Side-chain swaps in a minibinder against a putative molybdenum cofactor guanylyltransferase

The target is a putative molybdenum cofactor guanylyltransferase from Pseudidiomarina.

Target sequence: MAVTGLILAGGASRRMGQDKALLQVAGQTQLQRTIRIVRHAGCEQVVVSRNSEGFVMDKVANLGPLGGLLSALPHCTHERILLLPVDMPLLSSAALEYLLQQPSPGYFAASRMPCVLPNTEQLRAYLTQQLEQQDGDRSVGGVLQHLGAHRYEWPEMHQLQNTNTPQQWQQALTFLGEQA

Starting binder sequence: MSAARIAERAVEFVESSEDPREALRRTERKAEELRAAGDPEAEDLAEALEVFAGFALDPDLDLRPFTINWVWGDGRSFRYPMTDPEAFLRRLRR

In silico complex, binder last:
Amino acid sequence: MAVTGLILAGGASRRMGQDKALLQVAGQTQLQRTIRIVRHAGCEQVVVSRNSEGFVMDKVANLGPLGGLLSALPHCTHERILLLPVDMPLLSSAALEYLLQQPSPGYFAASRMPCVLPNTEQLRAYLTQQLEQQDGDRSVGGVLQHLGAHRYEWPEMHQLQNTNTPQQWQQALTFLGEQA
Amino acid sequence: MSAARIAERAVEFVESSEDPREALRRTERKAEELRAAGDPEAEDLAEALEVFAGFALDPDLDLRPFTINWVWGDGRSFRYPMTDPEAFLRRLRR
Repeated sequence: MAVTGLILAGGASRRMGQDKALLQVAGQTQLQRTIRIVRHAGCEQVVVSRNSEGFVMDKVANLGPLGGLLSALPHCTHERILLLPVDMPLLSSAALEYLLQQPSPGYFAASRMPCVLPNTEQLRAYLTQQLEQQDGDRSVGGVLQHLGAHRYEWPEMHQLQNTNTPQQWQQALTFLGEQA
Repeated sequence: MSAARIAERAVEFVESSEDPREALRRTERKAEELRAAGDPEAEDLAEALEVFAGFALDPDLDLRPFTINWVWGDGRSFRYPMTDPEAFLRRLRR
């Protein structure tokens, strides 16, 4: 069954003083690298969401990854959505392939993204409800719980690390250089 | 003109080129020039072209029909469908 890969590629990059999606790794931007692993995992459509810069502007409350997800859903054409952020430079296509082969919805226990979600009106309604409420649950974990998502293990847990600071980014680059 | 339309023209240029790798580099350089000139859509164009170049240079990808969509925070979106992947692959391999 065909899958849309949805990459959340905005927001958190402002804390590093530059756009994480455009950071260079071995001659490619991190966004290019993320698209490559999503394509290698078998996604025919890739949706890149650069929404997070705009969402915070009209709300005091952070909309987070669910805002990017909801705004991108109209562009997702397939029945399943592989959702992941751009700030996982160690993530591999093998981890994504494994996840896509499992019963869905599903995610890895060590991190709520990447995850596989159904492209359904139930998902859209849940997201709309949570984002419209001041005290709504803005976490991906809440979505996964609402959907009764399956939890899986990935043995190379370092691949599931986010990079939130320049130091974490540099540590990831060092790791990638040692693997080369 | 919107970044989406400029990106579509760049893709058509690359797909029709006898040397697609050089055509990709020329389009990337053009985006850099637009960015330096202060074109307000230059960052969006450069991003789209850089992604297209990285995508086109991945020799492991099966180029059966595929789509990339961008969704920006101001409501714009860009959609790139590859309409003739066999012809594109033949030119890329020259």

Structures and outcomes alike are computed rather than measured, so each binding change reflects how a model judges that variant's interface.

Round 1 tries Thr67Arg in the binder's first strand, where threonine makes backbone hydrogen bonds with target Glu44 and Val46 and rests against Gln45. The variant is predicted to bind far less tightly than the starting design, which remains the current lead. No reliable bound arrangement emerges, but a long, charged side chain may fit poorly where binder and target strands pair.

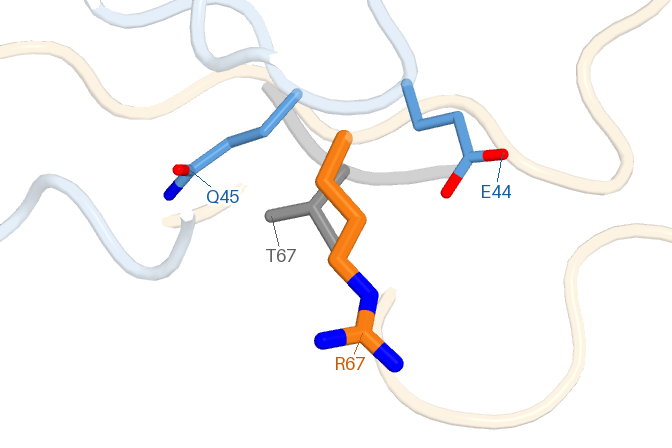
Binder swap Thr67Arg near target Glu44 and Gln45, with the old side chain gray, the new one orange and target residues blue. Here and below, any dashes link polar atoms that lie close in one sampled model; the discussion ignores those that don't recur across predictions.

Round 2 makes Asn69Phe in the same strand. The asparagine hydrogen-bonds to target Gln45, touches Val47 and pairs its backbone with Val46 and Val48. Here the prediction is much worse binding. The new contacts are uncertain, though phenylalanine cannot replace the amide's hydrogen bonding, and its ring may crowd the paired strands.

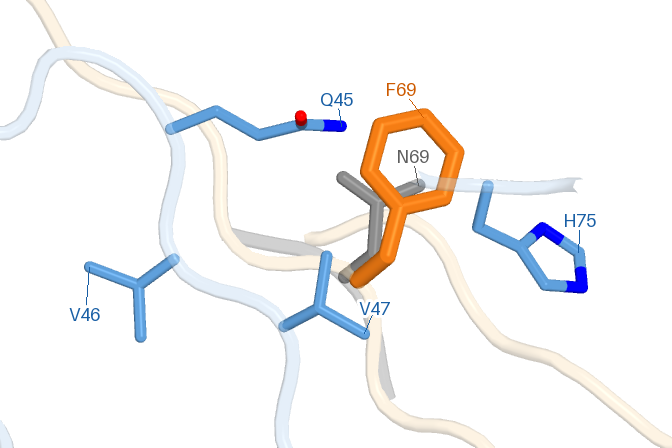
Binder swap Asn69Phe with target Gln45, Val46, Val47 and His75.

Round 3 tests Thr67Val, again replacing the threonine beside target Glu44, Gln45 and Val46. This form of the binder is expected to grip far less tightly. It cannot be placed on the target with confidence. Valine has nearly the same shape as threonine, with a methyl in place of the hydroxyl, which suggests that the polar group matters.

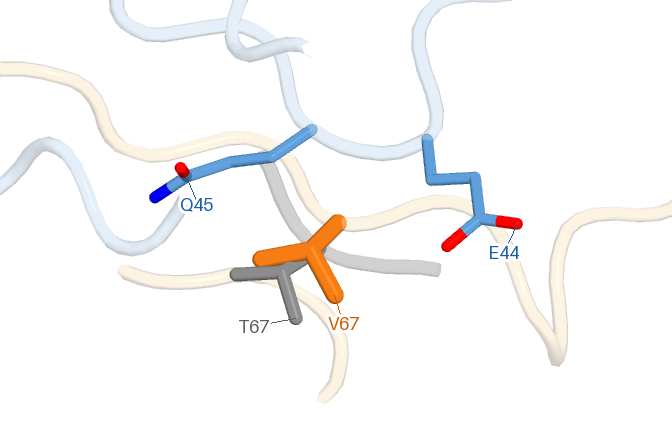
Binder swap Thr67Val beside target Glu44 and Gln45.

Round 4 introduces Val71Ser. This binder valine pairs its backbone with target Val48 and Arg50 and leans on His75. The modelled interface after the swap is much less stable, and its geometry is unresolved. Serine offers less nonpolar surface and favors strands less than valine does, so both packing and pairing may suffer.

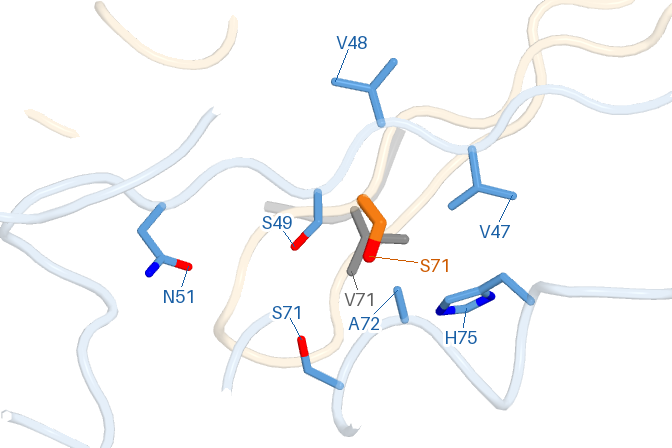
Binder swap Val71Ser among target residues including Val48, Ser49 and His75.

Round 5 moves to the binder's third helix with Val51Phe, where valine touches target Ile35. Taken alone, the variant is predicted to bind less tightly than the current lead. There is no dependable picture of its contacts, but the ring may be too large for the space against the target helix.

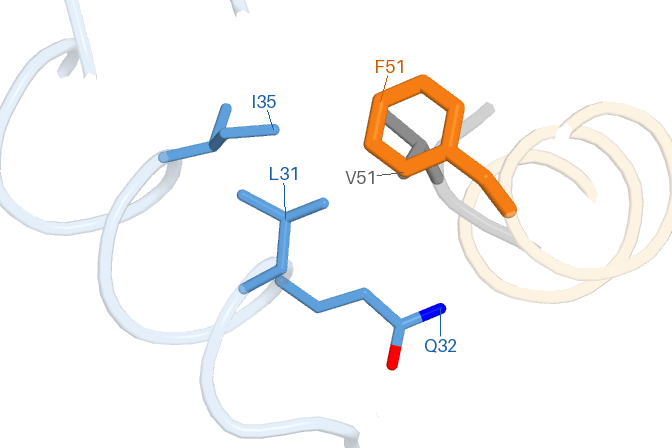
Binder swap Val51Phe facing target Leu31, Gln32 and Ile35.

Round 6 tries Glu50Val, one position earlier, where the glutamate is linked to target Gln32 by a hydrogen bond involving backbone. By prediction, this variant should bind less tightly than the current lead. Its placement is uncertain. Valine branches close to the backbone and suits helices less well than glutamate, which could disturb the local geometry.

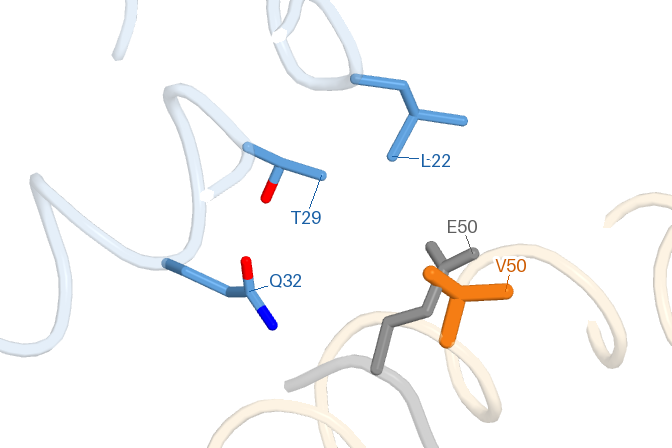
Binder swap Glu50Val near target Leu22, Thr29 and Gln32.

Round 7 makes Val71Arg, replacing the valine that pairs with target Val48 and Arg50 and touches His75. The computed result is far worse binding, with no trustworthy bound structure. Since small serine and long arginine both fare badly, this position probably needs a compact, nonpolar residue that favors a strand.

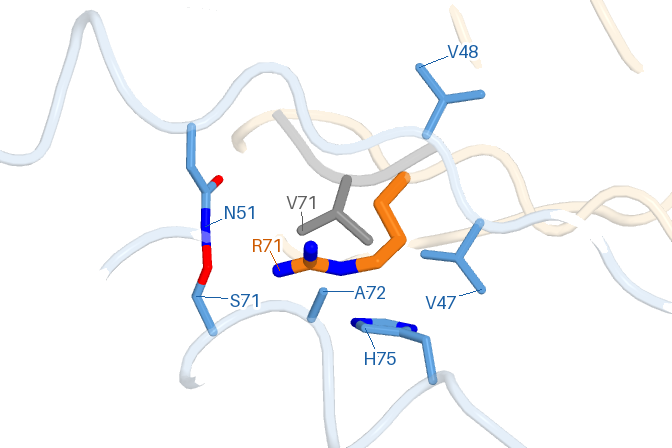
Binder swap Val71Arg, laid onto the earlier design's pose, near target Val48, Asn51 and His75.

Round 8 tests Pro81Val in the binder's second strand, where proline has no consistent contact with the target. This form is predicted to grip far more tightly, and it becomes the current lead. Valine makes no consistent contact either. Elsewhere, binder Phe55 gains packing against target Ile35, and binder Glu50 loses its hydrogen bond to target Gln32. The benefit is probably indirect: proline lacks the backbone NH used in sheet hydrogen bonds, so valine may steady the binder's own sheet and with it the strand that meets the target.

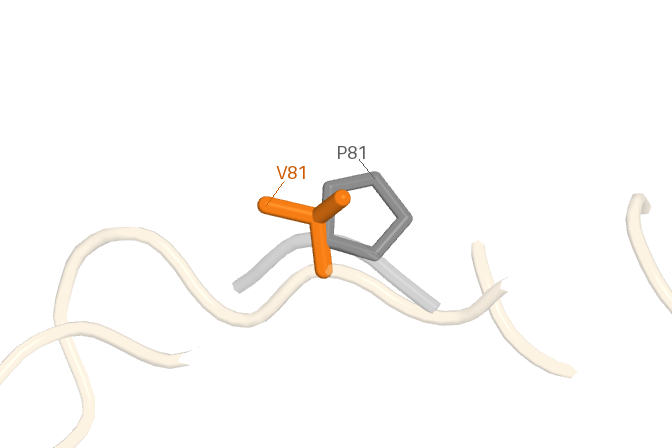
Binder swap Pro81Val, with no target residue close enough to be drawn.

Round 9 adds Ile68Tyr to the lead carrying Pro81Val. This first-strand isoleucine only grazes target Ile35, Val46 and Val48. The resulting interface is predicted to be much less stable, so the swap is dropped. Tyrosine grazes the same residues, binder Glu47 gains packing on target Arg50, and binder Arg64 no longer sits near the like charge of target Arg39. These contacts do not explain the loss, though the larger, more polar side chain may be hard to accommodate in a nonpolar spot.

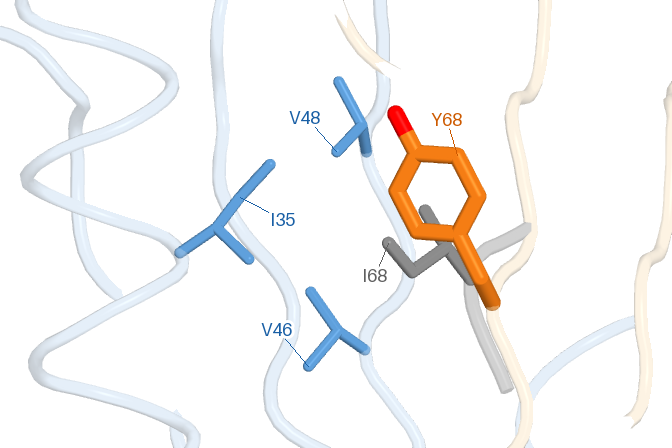
Binder swap Ile68Tyr with target Ile35, Val46 and Val48.

Round 10 makes Phe55Leu in the third helix, where the ring lies against target Ile35. On its own, this swap is expected to tighten binding, and it joins Pro81Val in the current lead. Leucine keeps the contact with target Ile35 and also reaches Arg36. It is still hydrophobic but smaller and well suited to a helix, so it may nest more easily against the target's helix.

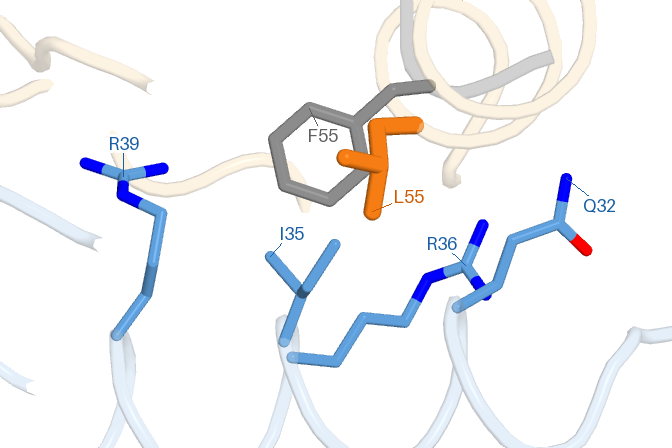
Binder swap Phe55Leu facing target Gln32, Ile35, Arg36 and Arg39.

Round 11 tries Phe66Glu in the first strand, where phenylalanine rests against target Arg39. The variant is predicted to bind far less tightly than the current lead. No convincing complex emerges. An acid might seem a natural partner for arginine, but aromatic rings also pack well against it, and that broad contact is probably worth more here than an opposite charge.

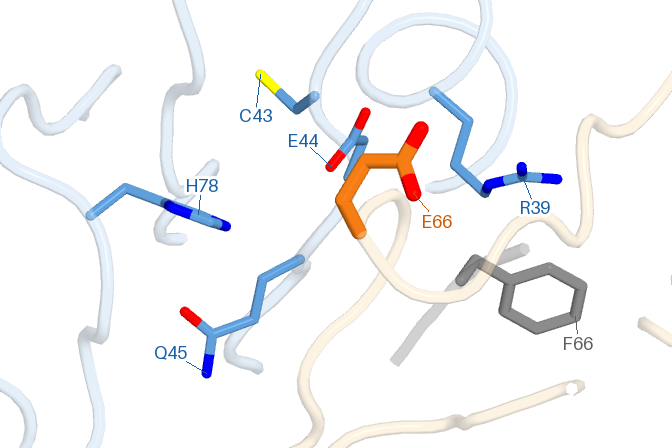
Binder swap Phe66Glu, laid onto the earlier design's pose, near target Arg39, Glu44 and Gln45.

Round 12 tests Thr67Asn. In the current lead, threonine still pairs with the backbone of target Glu44 and Val46 and touches Gln45. This time the prediction is much worse binding. Asparagine keeps the contacts with target Gln45 and Val46 but loses the backbone bond to Glu44. Polarity alone seems insufficient, and threonine's branched shape may help keep the strand extended.

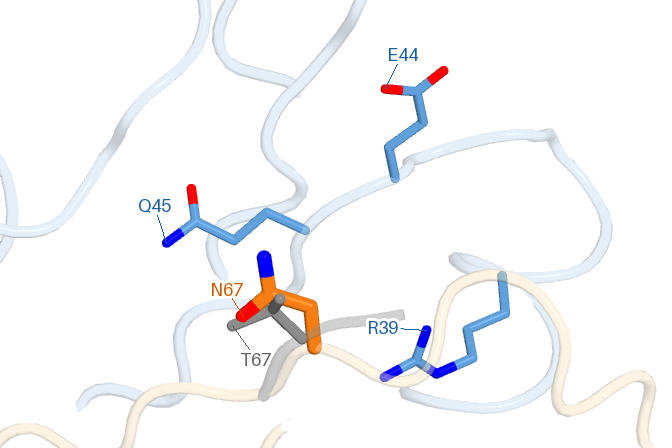
Binder swap Thr67Asn with target Arg39, Glu44 and Gln45.

Round 13 puts Thr67Ile at the same site beside target Glu44, Gln45 and Val46. The isoleucine form is modelled as gripping far less tightly, and its position on the target is unclear. Isoleucine keeps the branching but adds bulk and lacks the hydroxyl, so a preference for strands does not appear sufficient either.

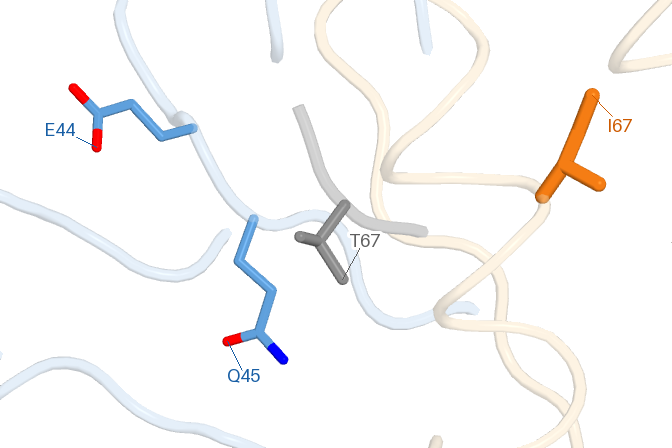
Binder swap Thr67Ile, laid onto the earlier design's pose, beside target Glu44 and Gln45.

Round 14 makes Asp58Leu in a binder loop, where aspartate lies against target Arg36 and forms a salt bridge with it. The computed interface is less stable after the swap. Leucine only brushes target Gln28, and the loss of the charge pair is the likely cost.

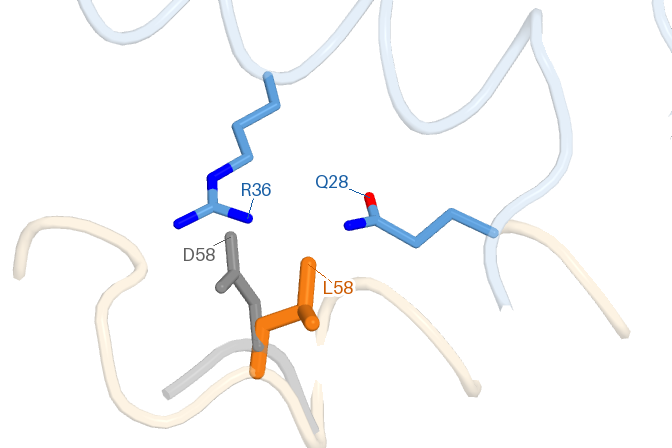
Binder swap Asp58Leu near target Gln28 and Arg36.

Round 15 repeats Thr67Val, now on the lead carrying Phe55Leu + Pro81Val, whose threonine pairs with target Glu44 and Val46 and touches Gln45. Taken alone, the swap is predicted to weaken binding, though less severely than in round 3. Valine preserves all those contacts, and binder Leu55 gains packing on target Gln32, so the contacts do not account for the decline. The hydroxyl may simply suit these polar surroundings better than a methyl does.

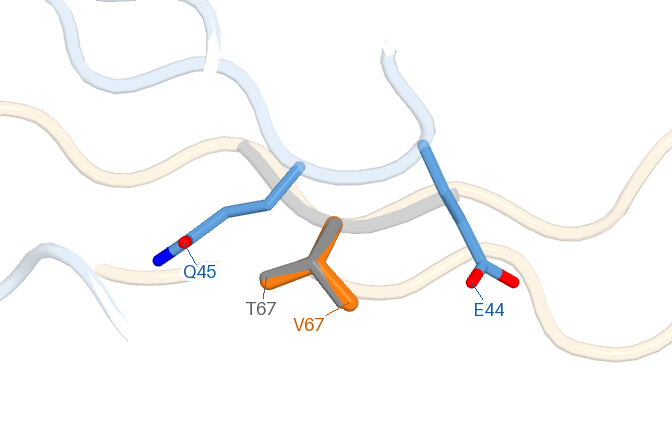
Binder swap Thr67Val with target Glu44 and Gln45.

Round 16 tries Asp62Glu, at a loop aspartate that touches target Arg39 and forms a salt bridge with it. According to the prediction, the variant should bind less tightly than the current lead. Glutamate lies against target Arg39 and His40, but the salt bridge is gone. The charge is unchanged, so the extra methylene probably carries the carboxylate out of position.

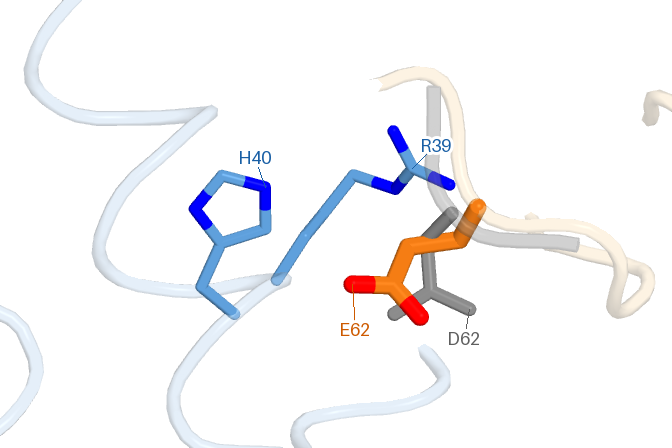
Binder swap Asp62Glu beside target Arg39 and His40.

Round 17 tests Ala56Leu in the third helix, where alanine makes no lasting contact with the target. The predicted result is better binding, and the swap is kept in the current lead. Leucine has no lasting target contact either, but the following loop gains some: binder Asp60 and Asp62 form hydrogen bonds involving backbone with target His40 and Arg39, respectively, and Asp62 also settles against that histidine. The larger side chain may improve packing within the binder and so help position the loop.

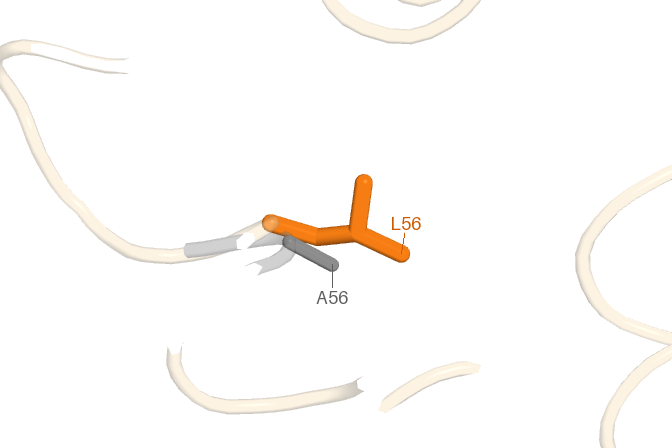
Binder swap Ala56Leu, with no target residue near enough to be shown.

The best design overall carries Phe55Leu + Ala56Leu + Pro81Val. It is predicted to bind far better than the starting design, and its interface is modelled with confidence.

Final binder sequence: MSAARIAERAVEFVESSEDPREALRRTERKAEELRAAGDPEAEDLAEALEVFAGLLLDPDLDLRPFTINWVWGDGRSFRYVMTDPEAFLRRLRR

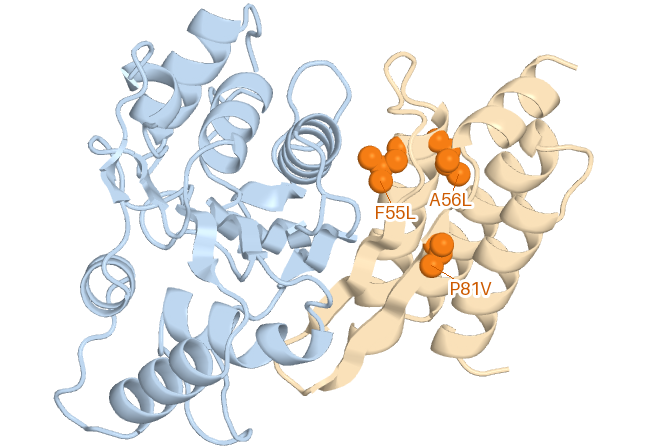
The whole final complex, with the target pale blue, the binder pale orange and the side chains that differ from the start as orange spheres.

For this target, the predictions favor a binder strand that pairs its backbone with target Glu44, Val46, Val48 and Arg50. Along that strand they prefer an aromatic ring at binder position 66 against target Arg39, and small, branched, polar threonine at 67. They also prefer isoleucine to tyrosine at 68, a hydrogen-bonding asparagine at 69 facing target Gln45, and compact valine at 71 against target His75. Binder Trp70, Trp72 and Glu47 all engage target Arg50, although no swap tests them.

Against the target helix, the predictions favor moderately sized aliphatic side chains, valine at binder position 51 and leucine at 55, over phenylalanine, and they keep glutamate over valine at 50. Binder positions 58 and 62 do best as aspartates, forming salt bridges with target Arg36 and Arg39. Away from the contact surface, binder Leu56 and Val81 are favored, probably because they support the parts that touch the target. The changes to avoid are added bulk or charge at the tested positions of the pairing strand, loss of the side-chain character at binder positions 67 and 71, disruption of either aspartate's salt bridge, and proline at position 81 in the binder's second strand.